# Mutating an antibody Fv against a DUF3601 protein from Dysgonomonas

A binding site built mostly from β-strands poses a mixed chemical problem: an antibody must cover apolar side chains while satisfying nearby charges and backbone polar groups. The target here, a DUF3601 domain-containing protein from Dysgonomonas, presented such a surface. All structures and outcomes were computed, and no binding was measured.

Target sequence: MKYNSVTYNFDKKNGRYRFYYESEYFENGHHIQSGNLFDVYMVNSHYVVMKYISQPVYCCDTFDQLLEYIEKLTKCKAEQK

Starting Fv: VH: QVQLVQSGAEVKKPGSSVKVSCKASGGSLSRYVISWVRQAPGQGLEWMGWIIPLPGFKNYAQKFQGRVIITADESSNTAYMELNSLKSEDTAVYYCAKDNQDLGGPGTPDNTIYFDIWGQGTMVTVSS VL: DIVLTQTPLSLPVSLGDQASISCRSSQSLLDDDGNTYLHWYLQKPGQSPKLLIYKASNRASGVPDRFSGSGSGTDFTLKISRVEAEDLGVYFCSQTKQFPSITFGAGTKLELK

Predicted structure:
Amino acid sequence: MKYNSVTYNFDKKNGRYRFYYESEYFENGHHIQSGNLFDVYMVNSHYVVMKYISQPVYCCDTFDQLLEYIEKLTKCKAEQK
Amino acid sequence: QVQLVQSGAEVKKPGSSVKVSCKASGGSLSRYVISWVRQAPGQGLEWMGWIIPLPGFKNYAQKFQGRVIITADESSNTAYMELNSLKSEDTAVYYCAKDNQDLGGPGTPDNTIYFDIWGQGTMVTVSS
Amino acid sequence: DIVLTQTPLSLPVSLGDQASISCRSSQSLLDDDGNTYLHWYLQKPGQSPKLLIYKASNRASGVPDRFSGSGSGTDFTLKISRVEAEDLGVYFCSQTKQFPSITFGAGTKLELK
């Protein structure tokens, strides 16, 4: 599996960042898939990264650290939409 | 290795509240998921909720929403669970438990919550 | 909530026996990430629970290799190849897939005949 892109927006209603991916893989042809990568909650000037809805996977202190984590994981620079 | 030491046993009346502490030694709790799990006499285990002490992000089991307050004091390396409006069915041993993963580390997103270290338990008896 | 059903509830054994404990989930515990969110704990008499197996088949640190976990989806098994006295107690399965609910099976008591 290879990530093609990562995008994000700020969900004002729930006060969280939502990160989305597009990926591809080649198994019996070319396949594209997309979905929610992480939801990120801001708590007392910190960021809590939640995989889907159930699993905390990372905590960091700055938005730059968050973006670096996403880039290290996906090899994509996340772009705000 | 981290050790979790809980506060002592308590006897409470119905309608009152209890606050159980869970102090860690041998390591910081700050970036770990800390859960509270209870066990009524002769019964199984029931998850109540968890906290990540730094930054204070928490989640509660639906059954305990509105009655449980989970907090942490980072400076004393201690987590707390407060249960309000006590009933006789709240008589149980209350455990704190620590997740395996340091969430501040460079780890991967294949983490899941499982409790590798448990406190010794705190018996709370609710009787009139 | 995801319900975990353990069988048997009581398992009498002799030392040296093989033991097999089942946990069945009301929903699949396999997630899109390829991980299986099923774990096993042992609670010895008078003690706190202790982690044995995480993610269905991984032994926790210090757990002897006579313990093995298997299964995927909804049906899981914990096996003990040769029961020792220190293995007696109550075994719980637990799931951590369904947010915000973490649930446990009712337990299987491994006890001497």

Numbering is sequential along each chain. Antibody residues are marked VH or VL, and each variant was compared with the incumbent, the best design up to that point.

## 1. VH P109→A and VL Q98→I

Together these mutations were predicted to be beneficial, and both were retained. In CDR-H3, VH P109 had grazed target V57 and Y69, whereas alanine lay against target F38 and L73 and made a backbone hydrogen bond to target K51. VL I98 brushed target S54, where glutamine had lacked a stable contact. Removing the proline ring may have let CDR-H3 settle differently, but neither mutation was tested alone.

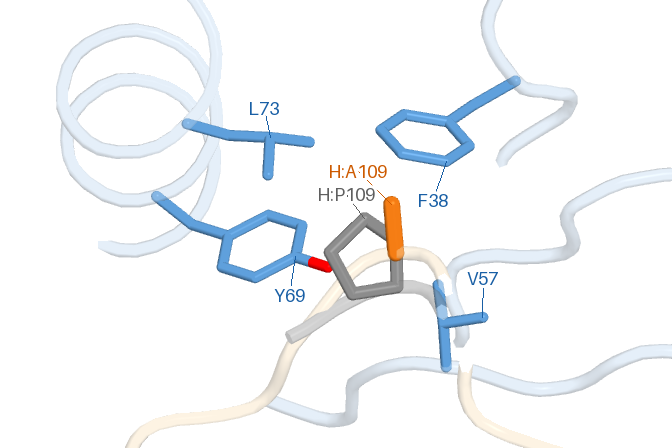
VH P109→A near target F38, V57, Y69 and L73, with the old side chain gray, the new one orange and target residues blue. Only one of the repeated predictions is pictured each time, with dashes for its possible hydrogen bonds; some don't hold up in repeat predictions, and the text doesn't count them.

## 2. VH G104→P

The modelled interaction became much weaker, and the mutation was discarded. This CDR-H3 glycine had skimmed target Y58 and C59; with proline, no reliable binding mode emerged. Proline's restricted backbone may have disturbed neighbouring VH L103, which hydrogen-bonded to the target C59 backbone.

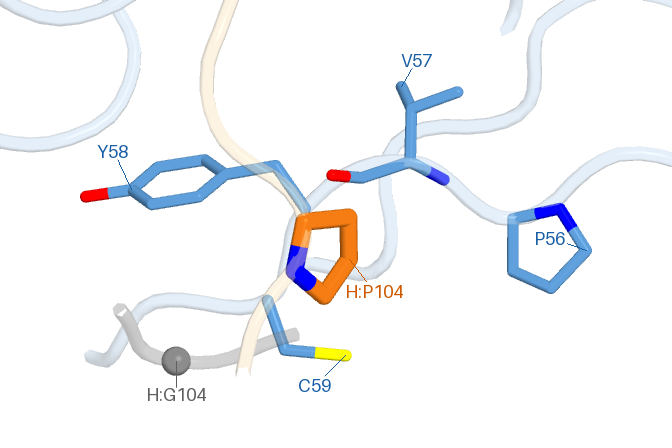
VH G104→P, overlaid on the earlier pose, with target P56, V57, Y58 and C59.

## 3. VH R31→N and VL F99→W

This pair was expected to reduce affinity sharply and was rejected. VH R31 in CDR-H1 had touched target C59 and formed a salt bridge with target D61, which neutral asparagine cannot replace. VL F99 in CDR-L3 had rested on target I53 and S54. The variant could not be placed reliably, and either lost charge or added bulk might have been responsible.

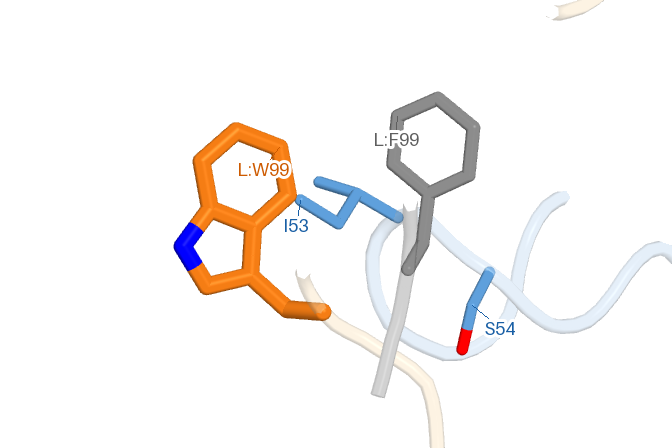
VL F99→W, overlaid on the earlier pose, with target I53 and S54.

## 4. VH P55→D and VL Y37→W

These mutations were predicted to be highly damaging, so the incumbent stood. VH P55 in CDR-H2 had nestled against target V43, H46 and V48, with a backbone hydrogen bond to target N44, while VL Y37 in CDR-L1 met target Q55. The new pose was uncertain. Burying aspartate beside valines is plausibly costly, although tryptophan may also have contributed.

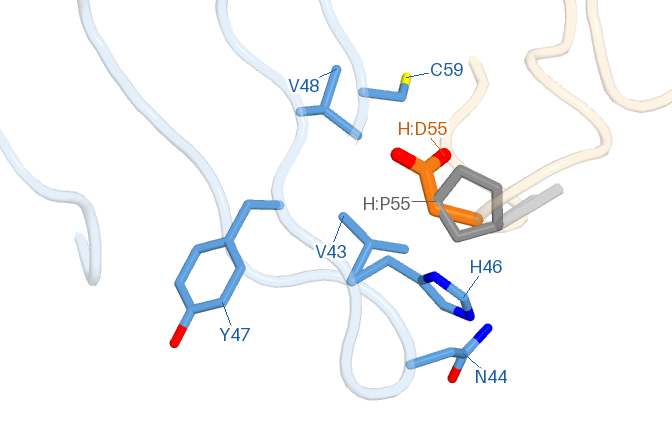
VH P55→D, overlaid on the earlier pose, with target V43, N44, H46, V48 and C59.

## 5. VL K97→W

The modelled interaction became stronger, giving a new incumbent. The CDR-L3 lysine had offered a backbone hydrogen bond to target S54. Tryptophan preserved it, added another to target Q55 and lay against target Y52, probably a good partner for its broad ring. Elsewhere, VH I113 reached target P56, while VL D33 stopped packing against target K51.

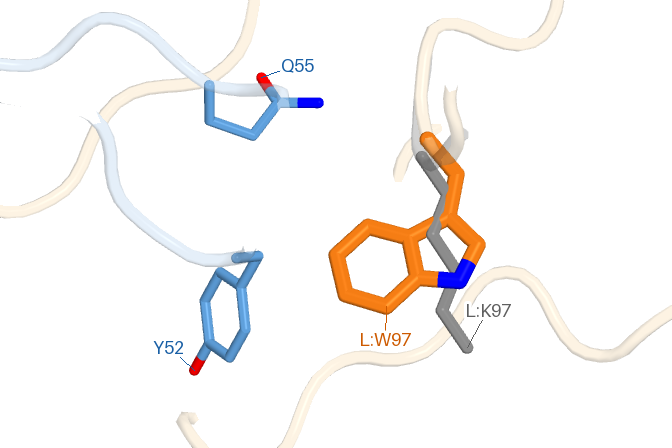
VL K97→W beside target Y52 and Q55.

## 6. VH P55→F

Phenylalanine was predicted to be severely deleterious and was not kept. No dependable pose replaced proline's fit against target V43, H46 and V48. Since an apolar replacement also fared badly, the position probably depended on proline's compact shape or backbone constraint.

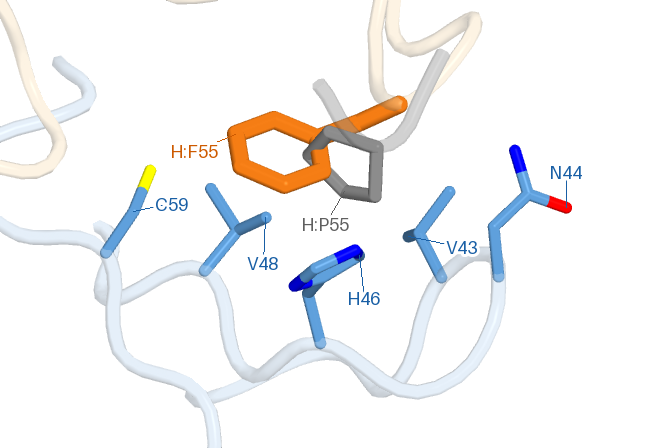
VH P55→F with target V43, N44, H46, V48 and C59.

## 7. VH F57→L and VH N111→R

Expected affinity fell, and both mutations were dropped. VH F57 in CDR-H2 had spanned target Y41, V43, V48 and M50, but leucine reached only the valines. VH R111 pressed against target V57, which asparagine had merely brushed. VH W50 lost target P56, and VH I52 lost target C59. Reduced apolar coverage was a plausible cause, though it was not isolated.

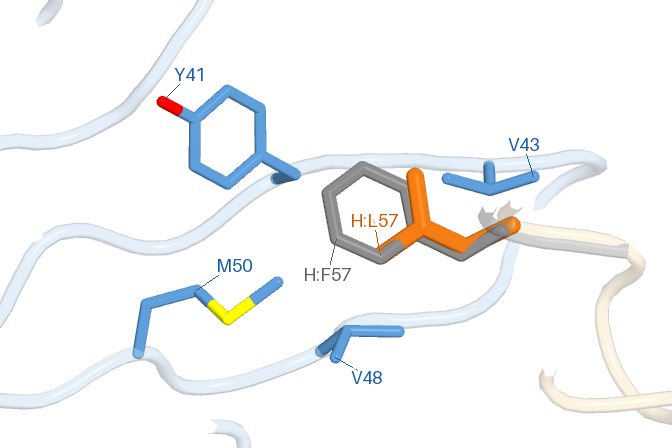
VH F57→L with target Y41, V43, V48 and M50.

## 8. VH L54→P and VH L103→Y

The combination was predicted to be very damaging and was set aside. VH L54 had leaned on target H46, and VH L103 had run along target P56 through C59, pairing backbones with C59. With no trustworthy pose, a distorted CDR-H2 could not be distinguished from a poorly fitting aromatic ring in CDR-H3.

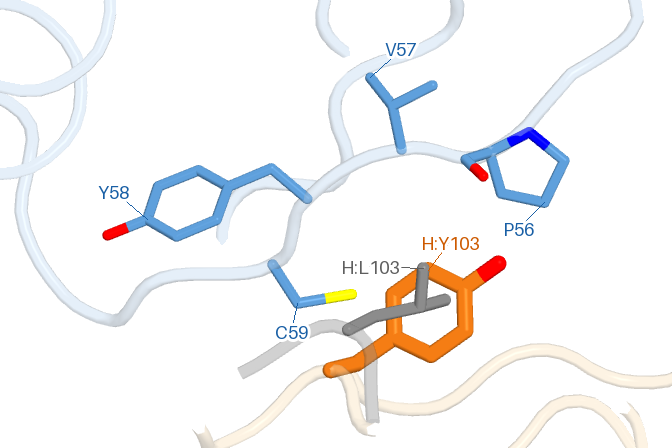
VH L103→Y, overlaid on the earlier pose, with target P56, V57, Y58 and C59.

## 9. VH F57→R

Arginine made the modelled interaction far weaker, leaving the incumbent in place. It still touched target Y41 and V48 but gave up V43 and M50. Like leucine, it covered the patch incompletely, and it also brought a charge to a largely apolar surface.

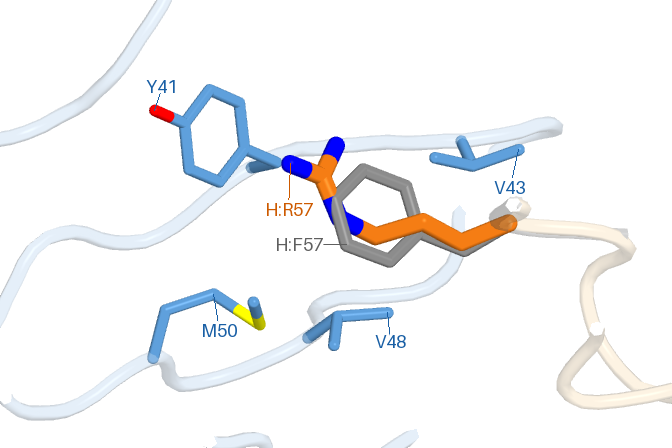
VH F57→R with target Y41, V43, V48 and M50.

## 10. VH V33→I and VL D32→S

This variant was predicted to be deleterious and was not adopted. VH I33 met target P56 more fully than valine had, and VL S32, previously an aspartate grazing target Y52, hydrogen-bonded to that tyrosine, as did VL D31. However, VH I113 lost target P56, VL W97 lost target Y52, and VL T96 lost its backbone hydrogen bond to target Q55. The new contacts apparently displaced more useful ones.

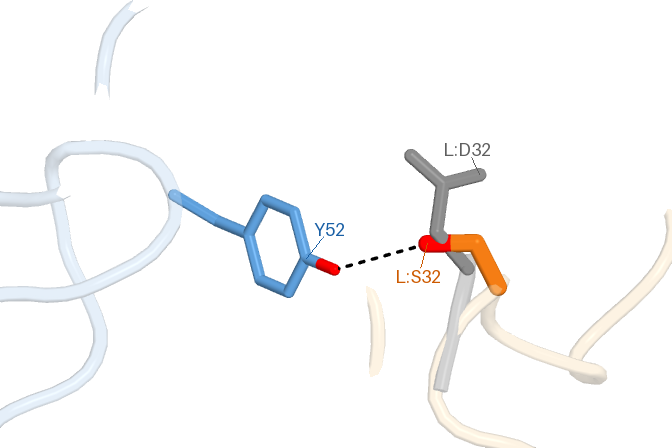
VL D32→S beside target Y52.

## 11. VH R31→G

Glycine was expected to reduce affinity greatly and was rejected. It removed the side chain that had touched target C59 and paired with target D61, and no convincing pose remained. This single mutation, consistent with the asparagine variant, suggested that the salt bridge helped anchor the Fv.

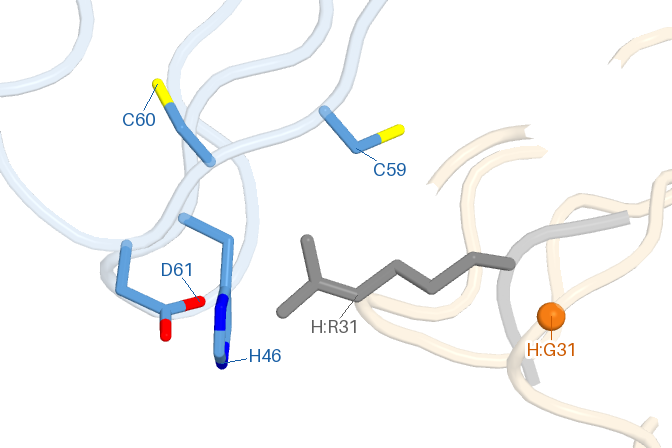
VH R31→G, overlaid on the earlier pose, with target H46, C59, C60 and D61.

## 12. VH I52→Y and VL D32→S

Modelled binding weakened markedly, and neither mutation was retained. VH I52 in CDR-H2 had sat against target P56 and C59, while VL D32 lightly touched target Y52. The variant's placement was unresolved. Serine had been compatible with a defined pose in variant 10, pointing tentatively to the bulky tyrosine.

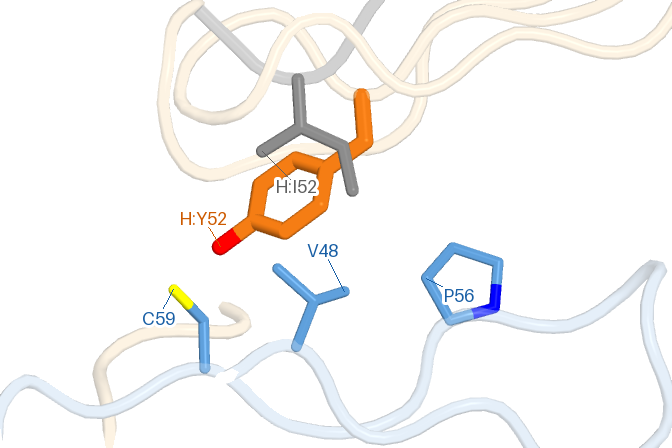
VH I52→Y with target V48, P56 and C59.

## 13. VH I52→M and VH P55→E

The pair was predicted to be strongly deleterious, and the incumbent remained. No reliable pose was found. Methionine replaced a branched side chain at target P56 and C59 with a flexible one, while glutamate put charge where proline had met target V43 and V48. Losing proline might have sufficed, as in variant 6.

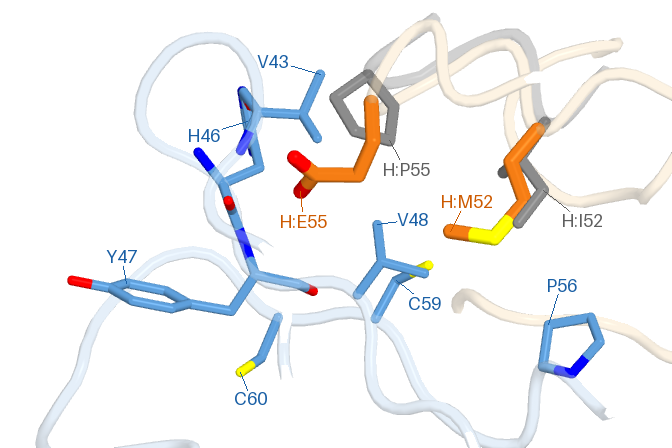
VH P55→E and VH I52→M, overlaid on the earlier pose, with target V43, H46, V48, P56 and C59.

## 14. VH G105→I and VL I98→Q

These mutations were expected to enhance affinity and were carried forward, restoring the original VL Q98. VH I105 only grazed target Y58, as glycine had. VL Q98 brushed target Y52 and Q55 in addition to S54. The clearest gain was indirect: VH P106 now lay against target Y58 and Y69. Isoleucine may have repositioned CDR-H3, but the two effects were not separated.

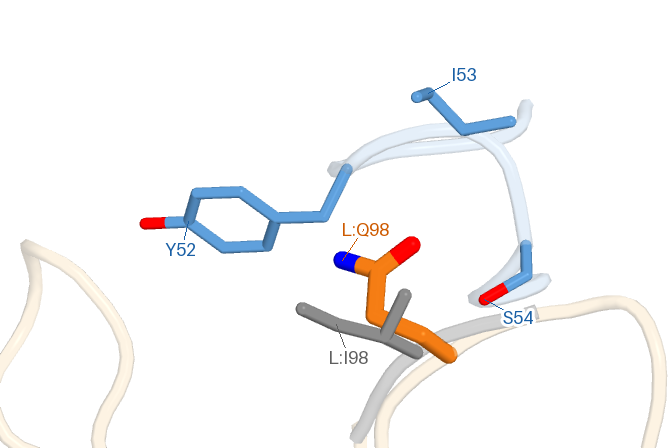
VL I98→Q with target Y52, I53 and S54.

## 15. VH L103→F and VL D32→S

The modelled interaction became substantially weaker, and the variant was discarded. VH F103 kept the backbone bond to target C59 but no longer packed against Y58 or C59. VL S32 had less contact with target Y52 than aspartate, and VL D33 lost its hydrogen bonds there. VH P55 gained target C59 as VH I52 lost it. Both regions appeared disturbed, so neither mutation could be singled out.

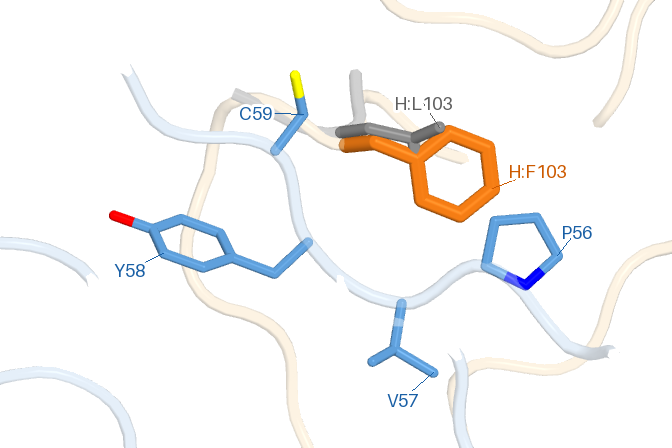
VH L103→F with target P56, V57, Y58 and C59.

## 16. VH F57→I and VL Y37→T

This combination was predicted to be highly damaging and was not kept. VH I57 retained target V43 and M50 but lost Y41 and V48. VL T37 lost tyrosine's contact with target Q55. Backbone hydrogen bonds to Q55 from VL T96 and VL W97 disappeared, as did the tryptophan's contact with target Y52. New backbone bonds, from VH N111 to target Q55 and VL D32 to target Y52, apparently did not compensate for the smaller side chains.

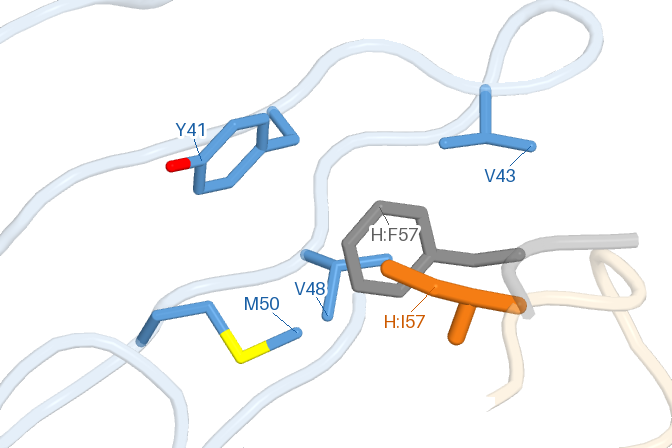
VH F57→I with target Y41, V43, V48 and M50.

## What the target favored

Variant 14 was the best design, with a confidently modelled interface and far stronger predicted binding than the start. It carried VH G105→I, VH P109→A and VL K97→W, although the alanine's early contacts were no longer evident.

Final Fv: VH: QVQLVQSGAEVKKPGSSVKVSCKASGGSLSRYVISWVRQAPGQGLEWMGWIIPLPGFKNYAQKFQGRVIITADESSNTAYMELNSLKSEDTAVYYCAKDNQDLGIPGTADNTIYFDIWGQGTMVTVSS VL: DIVLTQTPLSLPVSLGDQASISCRSSQSLLDDDGNTYLHWYLQKPGQSPKLLIYKASNRASGVPDRFSGSGSGTDFTLKISRVEAEDLGVYFCSQTWQFPSITFGAGTKLELK

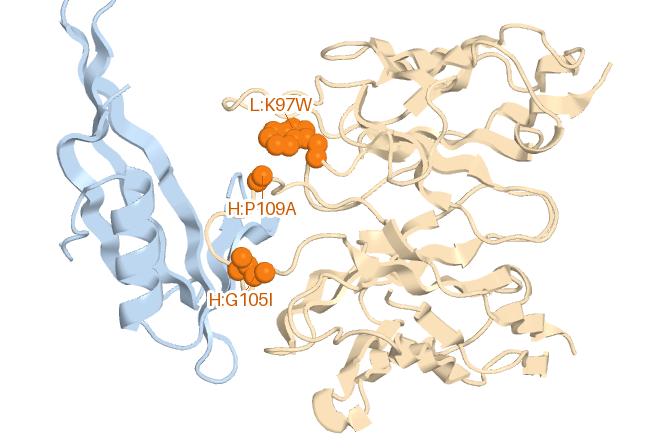
The final complex, with the target pale blue, the Fv pale orange and side chains differing from the start as orange spheres.

The predictions favored a positive charge at VH R31 facing target D61, a compact proline at VH P55 against target V43, H46 and V48, and an aromatic ring at VH F57 spanning target Y41, V43, V48 and M50. Less directly, they supported branched aliphatic side chains at VH I52 and VH L103 along the target's P56–C59 strand. Around target K51 to Q55, the preferred design combined a large aromatic at VL W97, a salt bridge from VL D33 and backbone hydrogen bonds from CDR-L3.

The predictions argued against removing the VH R31 charge, putting bulk or charge at VH P55, replacing the VH F57 ring or introducing proline at VH G104. Aromatics at VH I52 or VH L103 and serine at VL D32 also appeared unfavorable, though each was tested only alongside another mutation.